# A minibinder on the helix-and-strand face of a STAS/SEC14 protein

The surface that this binder covers belongs to a STAS/SEC14 domain-containing protein from Lutibacter. One side of it is a helix that exposes proline, valine, leucine and isoleucine side chains. The other is more polar, running from the strands beside that helix through a short loop to a basic patch. The binder is an 80-residue chain that lays two helices across this face. All structures here are computed, and each effect on binding is a judgment drawn from a predicted interface rather than a measurement.

Target sequence: MSGLISRYKILKEHNLVIEYHSGILEFESFIKFVKKKISDPKFYLGLNHLIDFKDVTFNTTKNDITKSVGFFAKELLTKGERRNIAVLTSTPKQVVSATLYKIKQQESNSLVTIEIFSTSKRALEWLNIKSISIDNIIEIKESLKN

Starting binder: MPFKDLSPEEQRARLVELAKRTARKYVRNRIAGAEDKYPGASEATKERARQENEEFAEELTKEMIKGFDKTKEEFKGPMK

Predicted structure:
């Protein structure tokens, strides 16, 4: 069930998670990644996210947006602190998938605000992480691509 | 009036408007990001970037309409 490679780093001191993904994203592979992330001792429901999907192919015939949102809505989206998720995209299909998820998760009284960007600079400006430079965050994100 | 109670034609019109708004917002940010990446770019480079962004906006609008059509019955509230 795998065509997805996912890597992440939690910068707890900056209230930030950086994620990089590549390959084919489907419901089961993404859920597996999220379960790994939320089990990390540094994780908590207040972390802002920079999520790089620019190298991801969304498989919409196997990726039920309602199913994905429903699976995490009661456990993650409505709990903890308000937080921002910036999603990096490069293709129209990526933008569509991210936008549909954004819209659907808003129906659940979510504490998460999602915005979609094409560049790391604009995404990080929106996230407004004051305690670390944009260039350092980009360097860390690039290091996840190994 | 809730989205589900609209006629098929009205539902499509609302989806088209949502797609246009989303595409405009995304492209505005994409243009701003490109200008930051290439300060001092030539006028030819800037014009090529503008043309590429216009083509991207058109493709994005088409893909958004397709995507919303495939999942419209899964939305339970007003679409914004």
């Amino acid at each position: 069930m795998s065509g997805l490679i996912s890597r992440y780093k939690i910068l707890k001191e900056h209230n930030l998670v950086i994620e990089y993904h590549s390959g084919i994203l489907e419901f089961e592979s993404f859920i597996k990644f999220v379960k790994k992330k939320i089990s990390d001792p540094k994780f908590y429901l207040g972390l802002n996210h920079l999520i790089d999907f620019k190298d991801v192919t969304f498989n919409t015939t196997k990726n039920d947006i309602t199913k994905s949102v429903g699976f995490f809505a009661k456990e993650l989206l409505t709990k903890g602190e308000r937080r921002n998720i910036a999603v990096l995209t490069s293709t129209p299909k990526q933008v569509v998938s991210a936008t549909l998820y954004k819209i659907k998760q808003q129906e659940s009284n979510s504490l998460v605000t999602i915005e979609i960007f094409s560049t790391s600079k604009r995404a990080l400006e929106w996230l407004n992480i004051k305690s670390i430079s944009i260039d350092n965050i980009i360097e860390i994100k690039e290091s996840l691509k190994n | 009036m809730p989205f589900k109670d609209l006629s098929p034609e009205e539902q499509r019109a609302r989806l088209v408007e949502l797609a246009k708004r989303t595409a405009r917002k995304y492209v505005r940010n994409r243009i701003a990001g490109a200008e930051d990446k290439y300060p001092g770019a030539s006028e030819a480079t800037k014009e090529r970037a503008r043309q590429e962004n216009e083509e991207f906006a058109e493709e994005l609008t088409k893909e958004m309409i397709k995507g919303f059509d495939k999942t419209k019955e899964e939305f339970k509230g007003p679409m914004k």

In the starting model, the binder's second helix follows the exposed target helix, with F56, L60, E63, M64 and F68 covering the stretch around target P92 to I103. The first helix serves the polar side. Its Y26 hydrogen-bonds to target T89 and lies against V95, I116, F117 and S118, while binder K25 pairs with target E115 and binder D36 with target K121 and R122.

Each mutant is made from, and compared with, the best design so far, called the template.

## 1. N29L/L60I

The double mutation N29L/L60I is predicted to destabilize the complex strongly. In the template, N29 on the first helix only grazes target F117 and R122, whereas L60 on the second rests on target P92 and V95. The mutant cannot be placed on the target with confidence, so its contacts are unknown. Isoleucine branches closer to the backbone than leucine and may fit this patch poorly, but the loss of the polar N29 could also contribute.

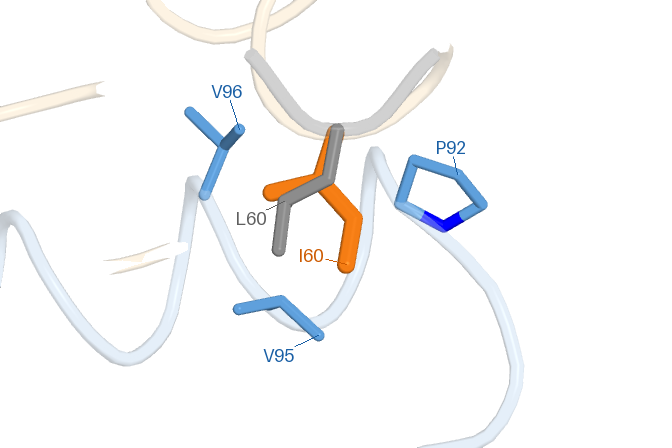
L60I laid onto the template's pose, with the old side chain in gray, the new one in orange and target P92, V95 and V96 in blue. Only one of the repeated predictions is pictured each time, with dashes for its possible hydrogen bonds; the discussion ignores those that don't recur across predictions.

## 2. L60Y

A large destabilization is predicted for L60Y. The leucine's contact with target P92 and V95 gives way to a model with no reliable binding mode. Because this mutation stands alone, it shows that position 60 is itself sensitive. A plausible reading is that the site is matched to the shape of leucine and cannot take a long, rigid ring tipped with a hydroxyl.

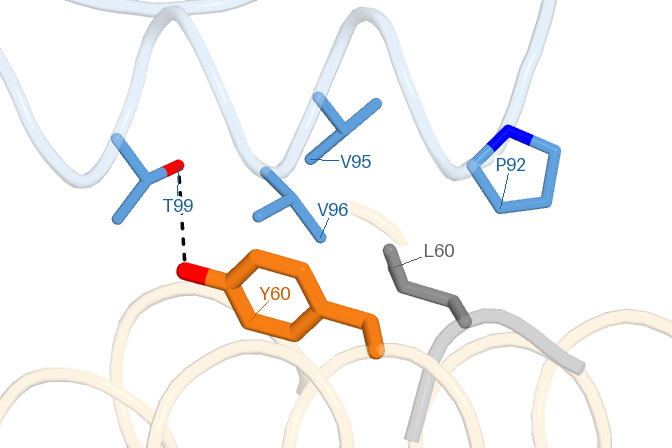
L60Y beside target P92, V95, V96 and T99.

## 3. G33D

G33D is predicted to leave the stability of the complex about unchanged. The glycine, in the first helix, is only marginally in reach of target T119 and R122. The aspartate settles against T119 but forms no salt bridge with the arginine. Elsewhere, binder F56 loses target S90 and binder F68 loses target I103, which may offset the new contact. The starting design remains the template.

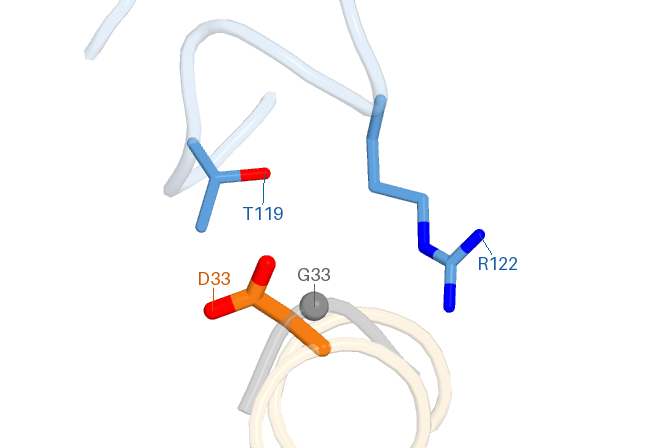
G33D with target T119 and R122.

## 4. E63F

The mutation E63F is predicted to destabilize the complex severely. E63, on the second helix, lies against target P92 and K93, and no dependable placement emerges once it is replaced. Glutamate can offer its methylene groups to a proline while keeping its charge in water near a lysine. Phenylalanine lacks that dual character, which may explain why a more hydrophobic residue does so poorly here.

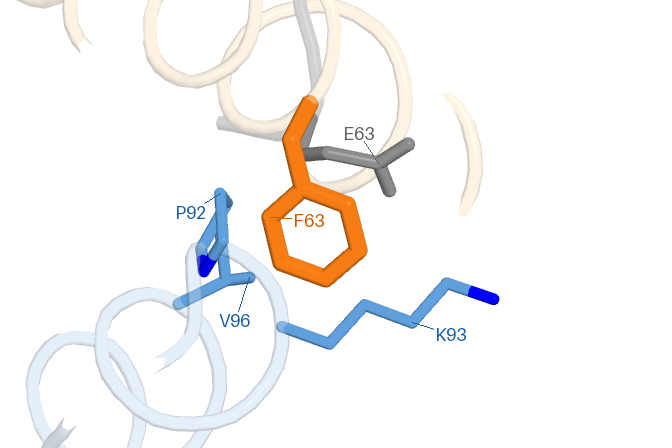
E63F laid onto the template's pose, near target P92, K93 and V96.

## 5. D36L/G67L

Together, D36L/G67L are predicted to destabilize the complex. D36 forms salt bridges with target K121 and R122, and G67, in the second helix, makes only glancing contact with target V96 and L100. The mutant's pose is uncertain. Leucine cannot replace the charge at position 36, and at position 67 it may crowd the target helix. Either effect could account for the result.

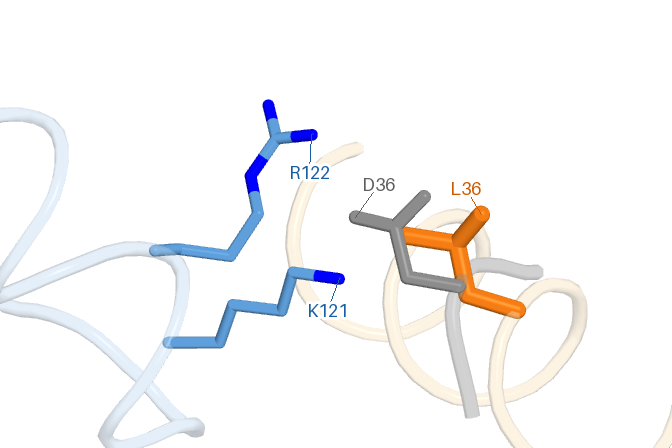
D36L with target K121 and R122.

## 6. F68M/F75E

No clear change in stability is predicted for F68M/F75E. In the template, F68 at the end of the second helix covers target L100 and I103, and F75 in the following loop also reaches I103. M68 retains only L100, and E75 finds no steady partner.

The binder shifts as well, losing the backbone hydrogen bond from its A32 to target R122 but easing the like-charge approach of its K25 to target K102. This end of the interface seems able to adjust to less aromatic surface. The mutations are not kept.

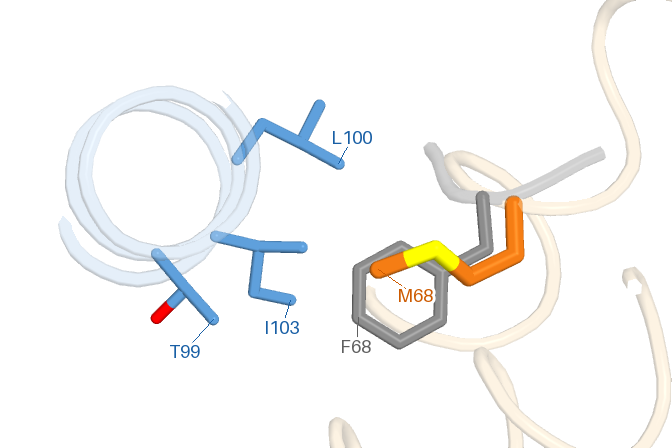
F68M with target T99, L100 and I103.

## 7. L60M

L60M is predicted to destabilize the complex. Where leucine sits on target P92 and V95, methionine yields no well-defined arrangement of the two chains. The residues are similar in volume and both are nonpolar, so hydrophobicity alone appears insufficient. Methionine is unbranched and more flexible, and it probably reproduces leucine's compact, forked tip poorly.

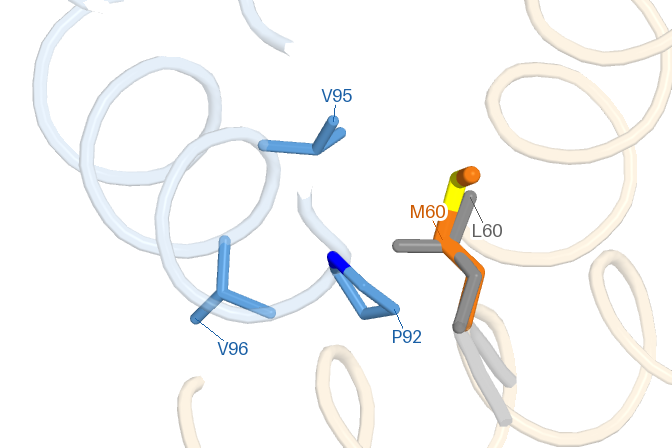
L60M beside target P92, V95 and V96.

## 8. F68W

With F68W, the prediction is a destabilized complex. The phenylalanine lies on target L100 and I103, but the tryptophan mutant is placed too uncertainly for its contacts to be read. Methionine is tolerated here in the company of F75E, which suggests that the site accepts a flexible nonpolar chain more readily than a larger, rigid ring system.

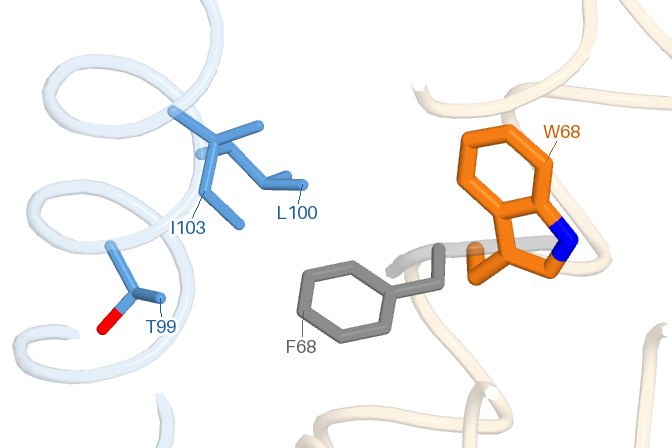
F68W with target T99, L100 and I103.

## 9. G77D

G77D is predicted to stabilize the complex. Position 77 lies in the binder's C-terminal loop, and glycine and aspartate alike merely brush target E107. The contacts do not explain the gain, particularly as the new side chain has the same charge as that glutamate. Replacing glycine may restrict the loop's motion, though this is conjecture. The mutant becomes the template.

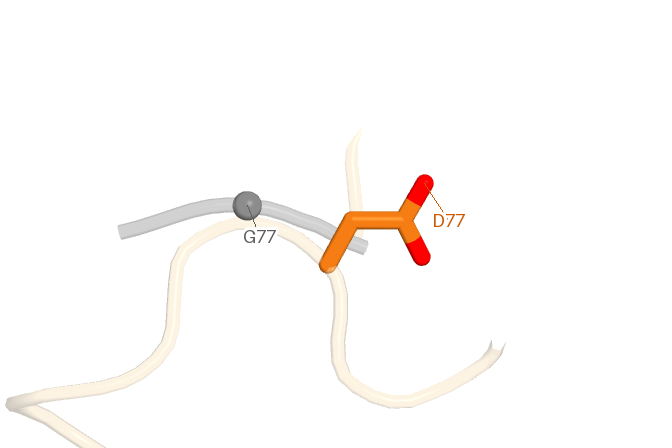
G77D, with no target residue close enough to be drawn.

## 10. G33D

On the template carrying G77D, G33D is predicted to be roughly neutral for stability. In place of glycine's faint contacts, the aspartate lies against target T119 and R122, hydrogen-bonding to the threonine and forming a salt bridge with the arginine. Binder F75 also gains contact with target K104. Such polar bonds may do little more than repay the cost of stripping water from the groups involved. The mutation is not carried forward.

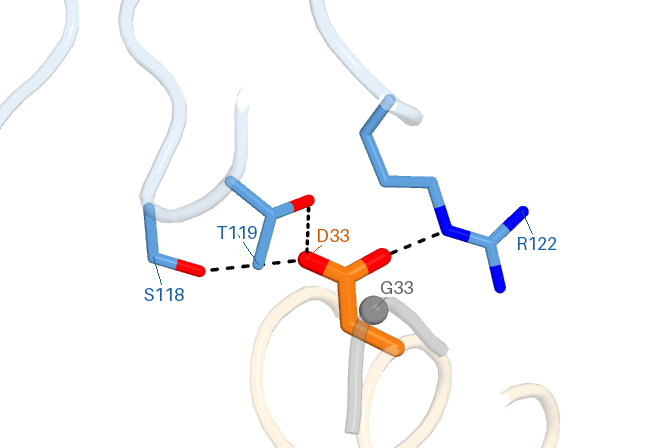
G33D with target S118, T119 and R122.

## 11. R30N

The substitution R30N is predicted to destabilize the complex greatly. R30, on the first helix, leans on target S118, and with asparagine there the binder has no trustworthy docked position. That modest contact hardly explains so large an effect. Asparagine is shorter, uncharged and less favorable in a helix, so the loss may involve reach, charge or the structure of the helix that also presents Y26.

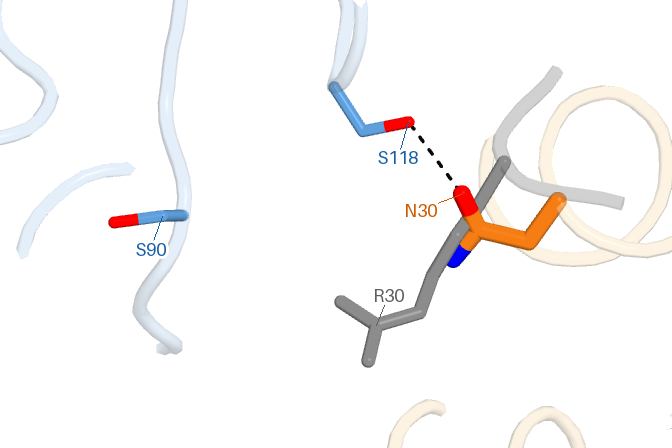
R30N with target S90 and S118.

## 12. A32G/D36E

Destabilization is the predicted result of A32G/D36E. In the template, A32 touches target R122 and hydrogen-bonds to it through the backbone, whereas G32 scarcely reaches it. D36 bridges target K121 and R122, although it also lies near the like-charged E125. E36 keeps only the bridge to R122.

The changes spread along the first helix. Binder R30 gains a salt bridge to target E115 and contact with I116 and F117, while binder K25 loses its own bridge to E115. Binder Y26 loses its hydrogen bond to the backbone of target T89 and its contact with S118. A more flexible backbone, a longer acid or both may have disturbed the seating of this helix.

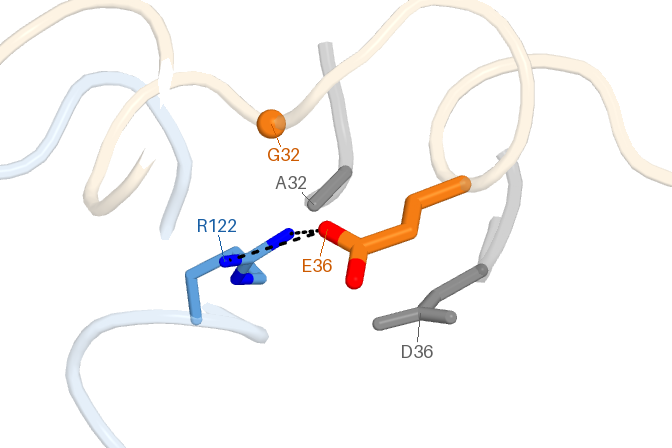
A32G/D36E near target R122, with the old binder laid onto the new pose.

## 13. A23M

A23M is predicted to stabilize the complex. Neither alanine nor methionine at this first-helix position makes a steady contact with the target, so the effect appears indirect. Binder F3 now meets target E107, binder L15 meets I103 and binder T22 meets T99, and binder K25 no longer sits close to the like-charged target K102. In exchange, binder T71 leaves target K62, and binder E74 loses a hydrogen bond to target T66.

The larger side chain may alter the binder's internal packing so that more of its N-terminal portion engages the target. A23M joins G77D in the template.

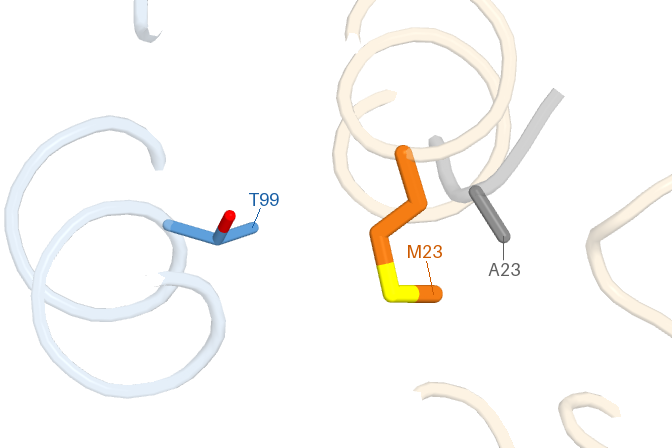
A23M with target T99.

## 14. G33D

In the A23M/G77D background, G33D is predicted neither to stabilize nor to destabilize the complex appreciably. Glycine here just skims target R122. Aspartate again hydrogen-bonds to target T119 and pairs with R122, and binder N29 also comes against that arginine. However, R122 loses its bonds to binder A32 and D36, and binder R30 leaves target S118. The new acid seems to compete for an arginine that is already engaged, and the template keeps its glycine.

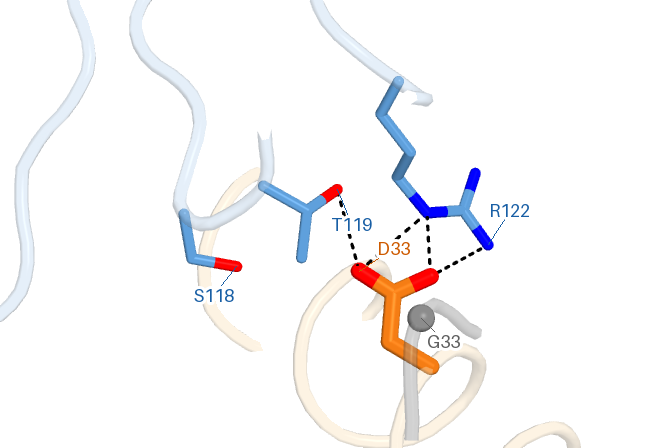
G33D beside target S118, T119 and R122.

## 15. D36E/L60V

The pair D36E/L60V is predicted to destabilize the complex sharply. In the template, D36 pairs with target R122 and L60 covers target P92 and V95, but the mutant gives no credible pose. Valine is shorter than leucine and less suited to a helix, in keeping with a need for leucine's shape at position 60. Yet D36E also appears in an earlier unfavorable mutant, so the loss cannot be assigned to valine alone.

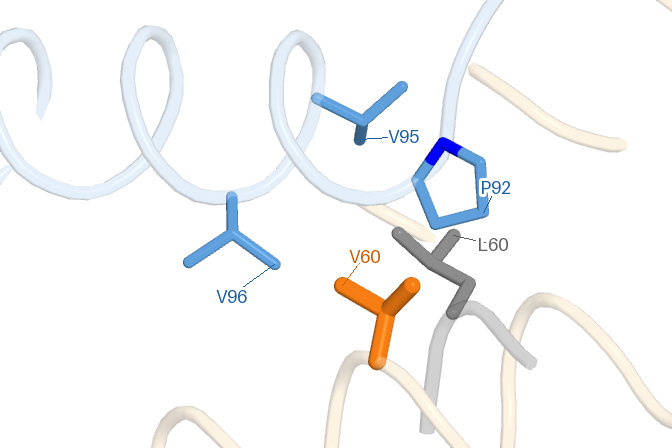
L60V with target P92, V95 and V96.

## 16. K37R/K70F

K37R/K70F is predicted to stabilize the complex strongly. Position 37 lies in the first helix and position 70 in the loop after the second, and neither holds a steady contact with the target before or after mutation. The visible changes lie elsewhere: binder F68 extends its contact to target V96 and T99, while binder E59 leaves target P92.

The new phenylalanine might organize the loop and help seat nearby F68, and arginine might support the first helix. Their contributions cannot be separated, and both pass into the template.

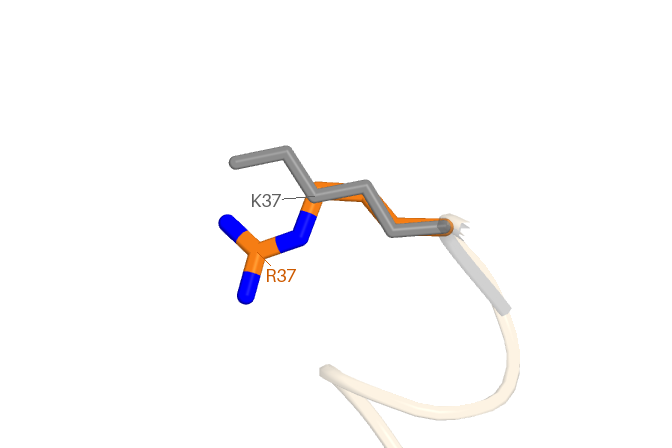
K37R, with no target residue near enough to be drawn.

## 17. T22D

Little change in stability is predicted for T22D. The threonine, on the first helix, rests against target T99 and K102. Aspartate preserves those contacts and adds a salt bridge to K102, but binder K25 again lies close to that lysine, and the backbone hydrogen bond from binder A32 to target R122 disappears. The gain and the losses may cancel. The template retains T22.

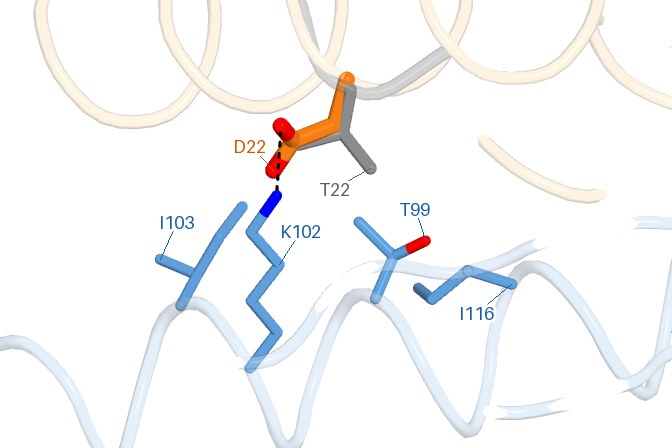
T22D with target T99, K102, I103 and I116.

## The final design and what the surface favors

The best design is A23M/K37R/K70F/G77D, which is predicted to form a far more stable complex than the starting binder and has a confidently modelled interface.

Final binder: MPFKDLSPEEQRARLVELAKRTMRKYVRNRIAGAEDRYPGASEATKERARQENEEFAEELTKEMIKGFDFTKEEFKDPMK

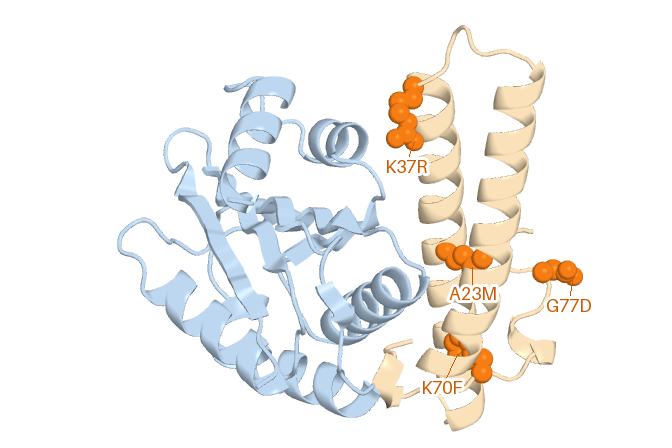
The whole final complex, with the target in pale blue, the binder in pale orange and the side chains that differ from the start as orange spheres.

Along the target helix, the predictions favor a closely fitted nonpolar strip: binder F56 on T91 and P92, L60 on P92 and V95, M64 on V96 and T99, and F68 on V96, T99, L100 and I103. Binder L15 and L18 also cover target I103. Leucine is preferred at position 60, where tyrosine and methionine are unfavorable alone, and isoleucine and valine in double mutants. Tryptophan is best avoided at position 68, as is phenylalanine in place of the bordering E63.

On the polar side, the favored designs keep Y26 hydrogen-bonded to target T89, K25 paired with target E115, and arginine rather than asparagine at position 30. They also keep A32 and the short acid D36 at the basic patch of target K121 and R122, although the evidence for these comes only from double mutants. Extra acids at positions 22 and 33 can form salt bridges but bring no clear predicted benefit.

The predicted gains all come from positions with little or no target contact. For this surface, the predictions therefore favor preserving the central side chains and varying the residues behind and around them, which may improve how the existing interface is presented.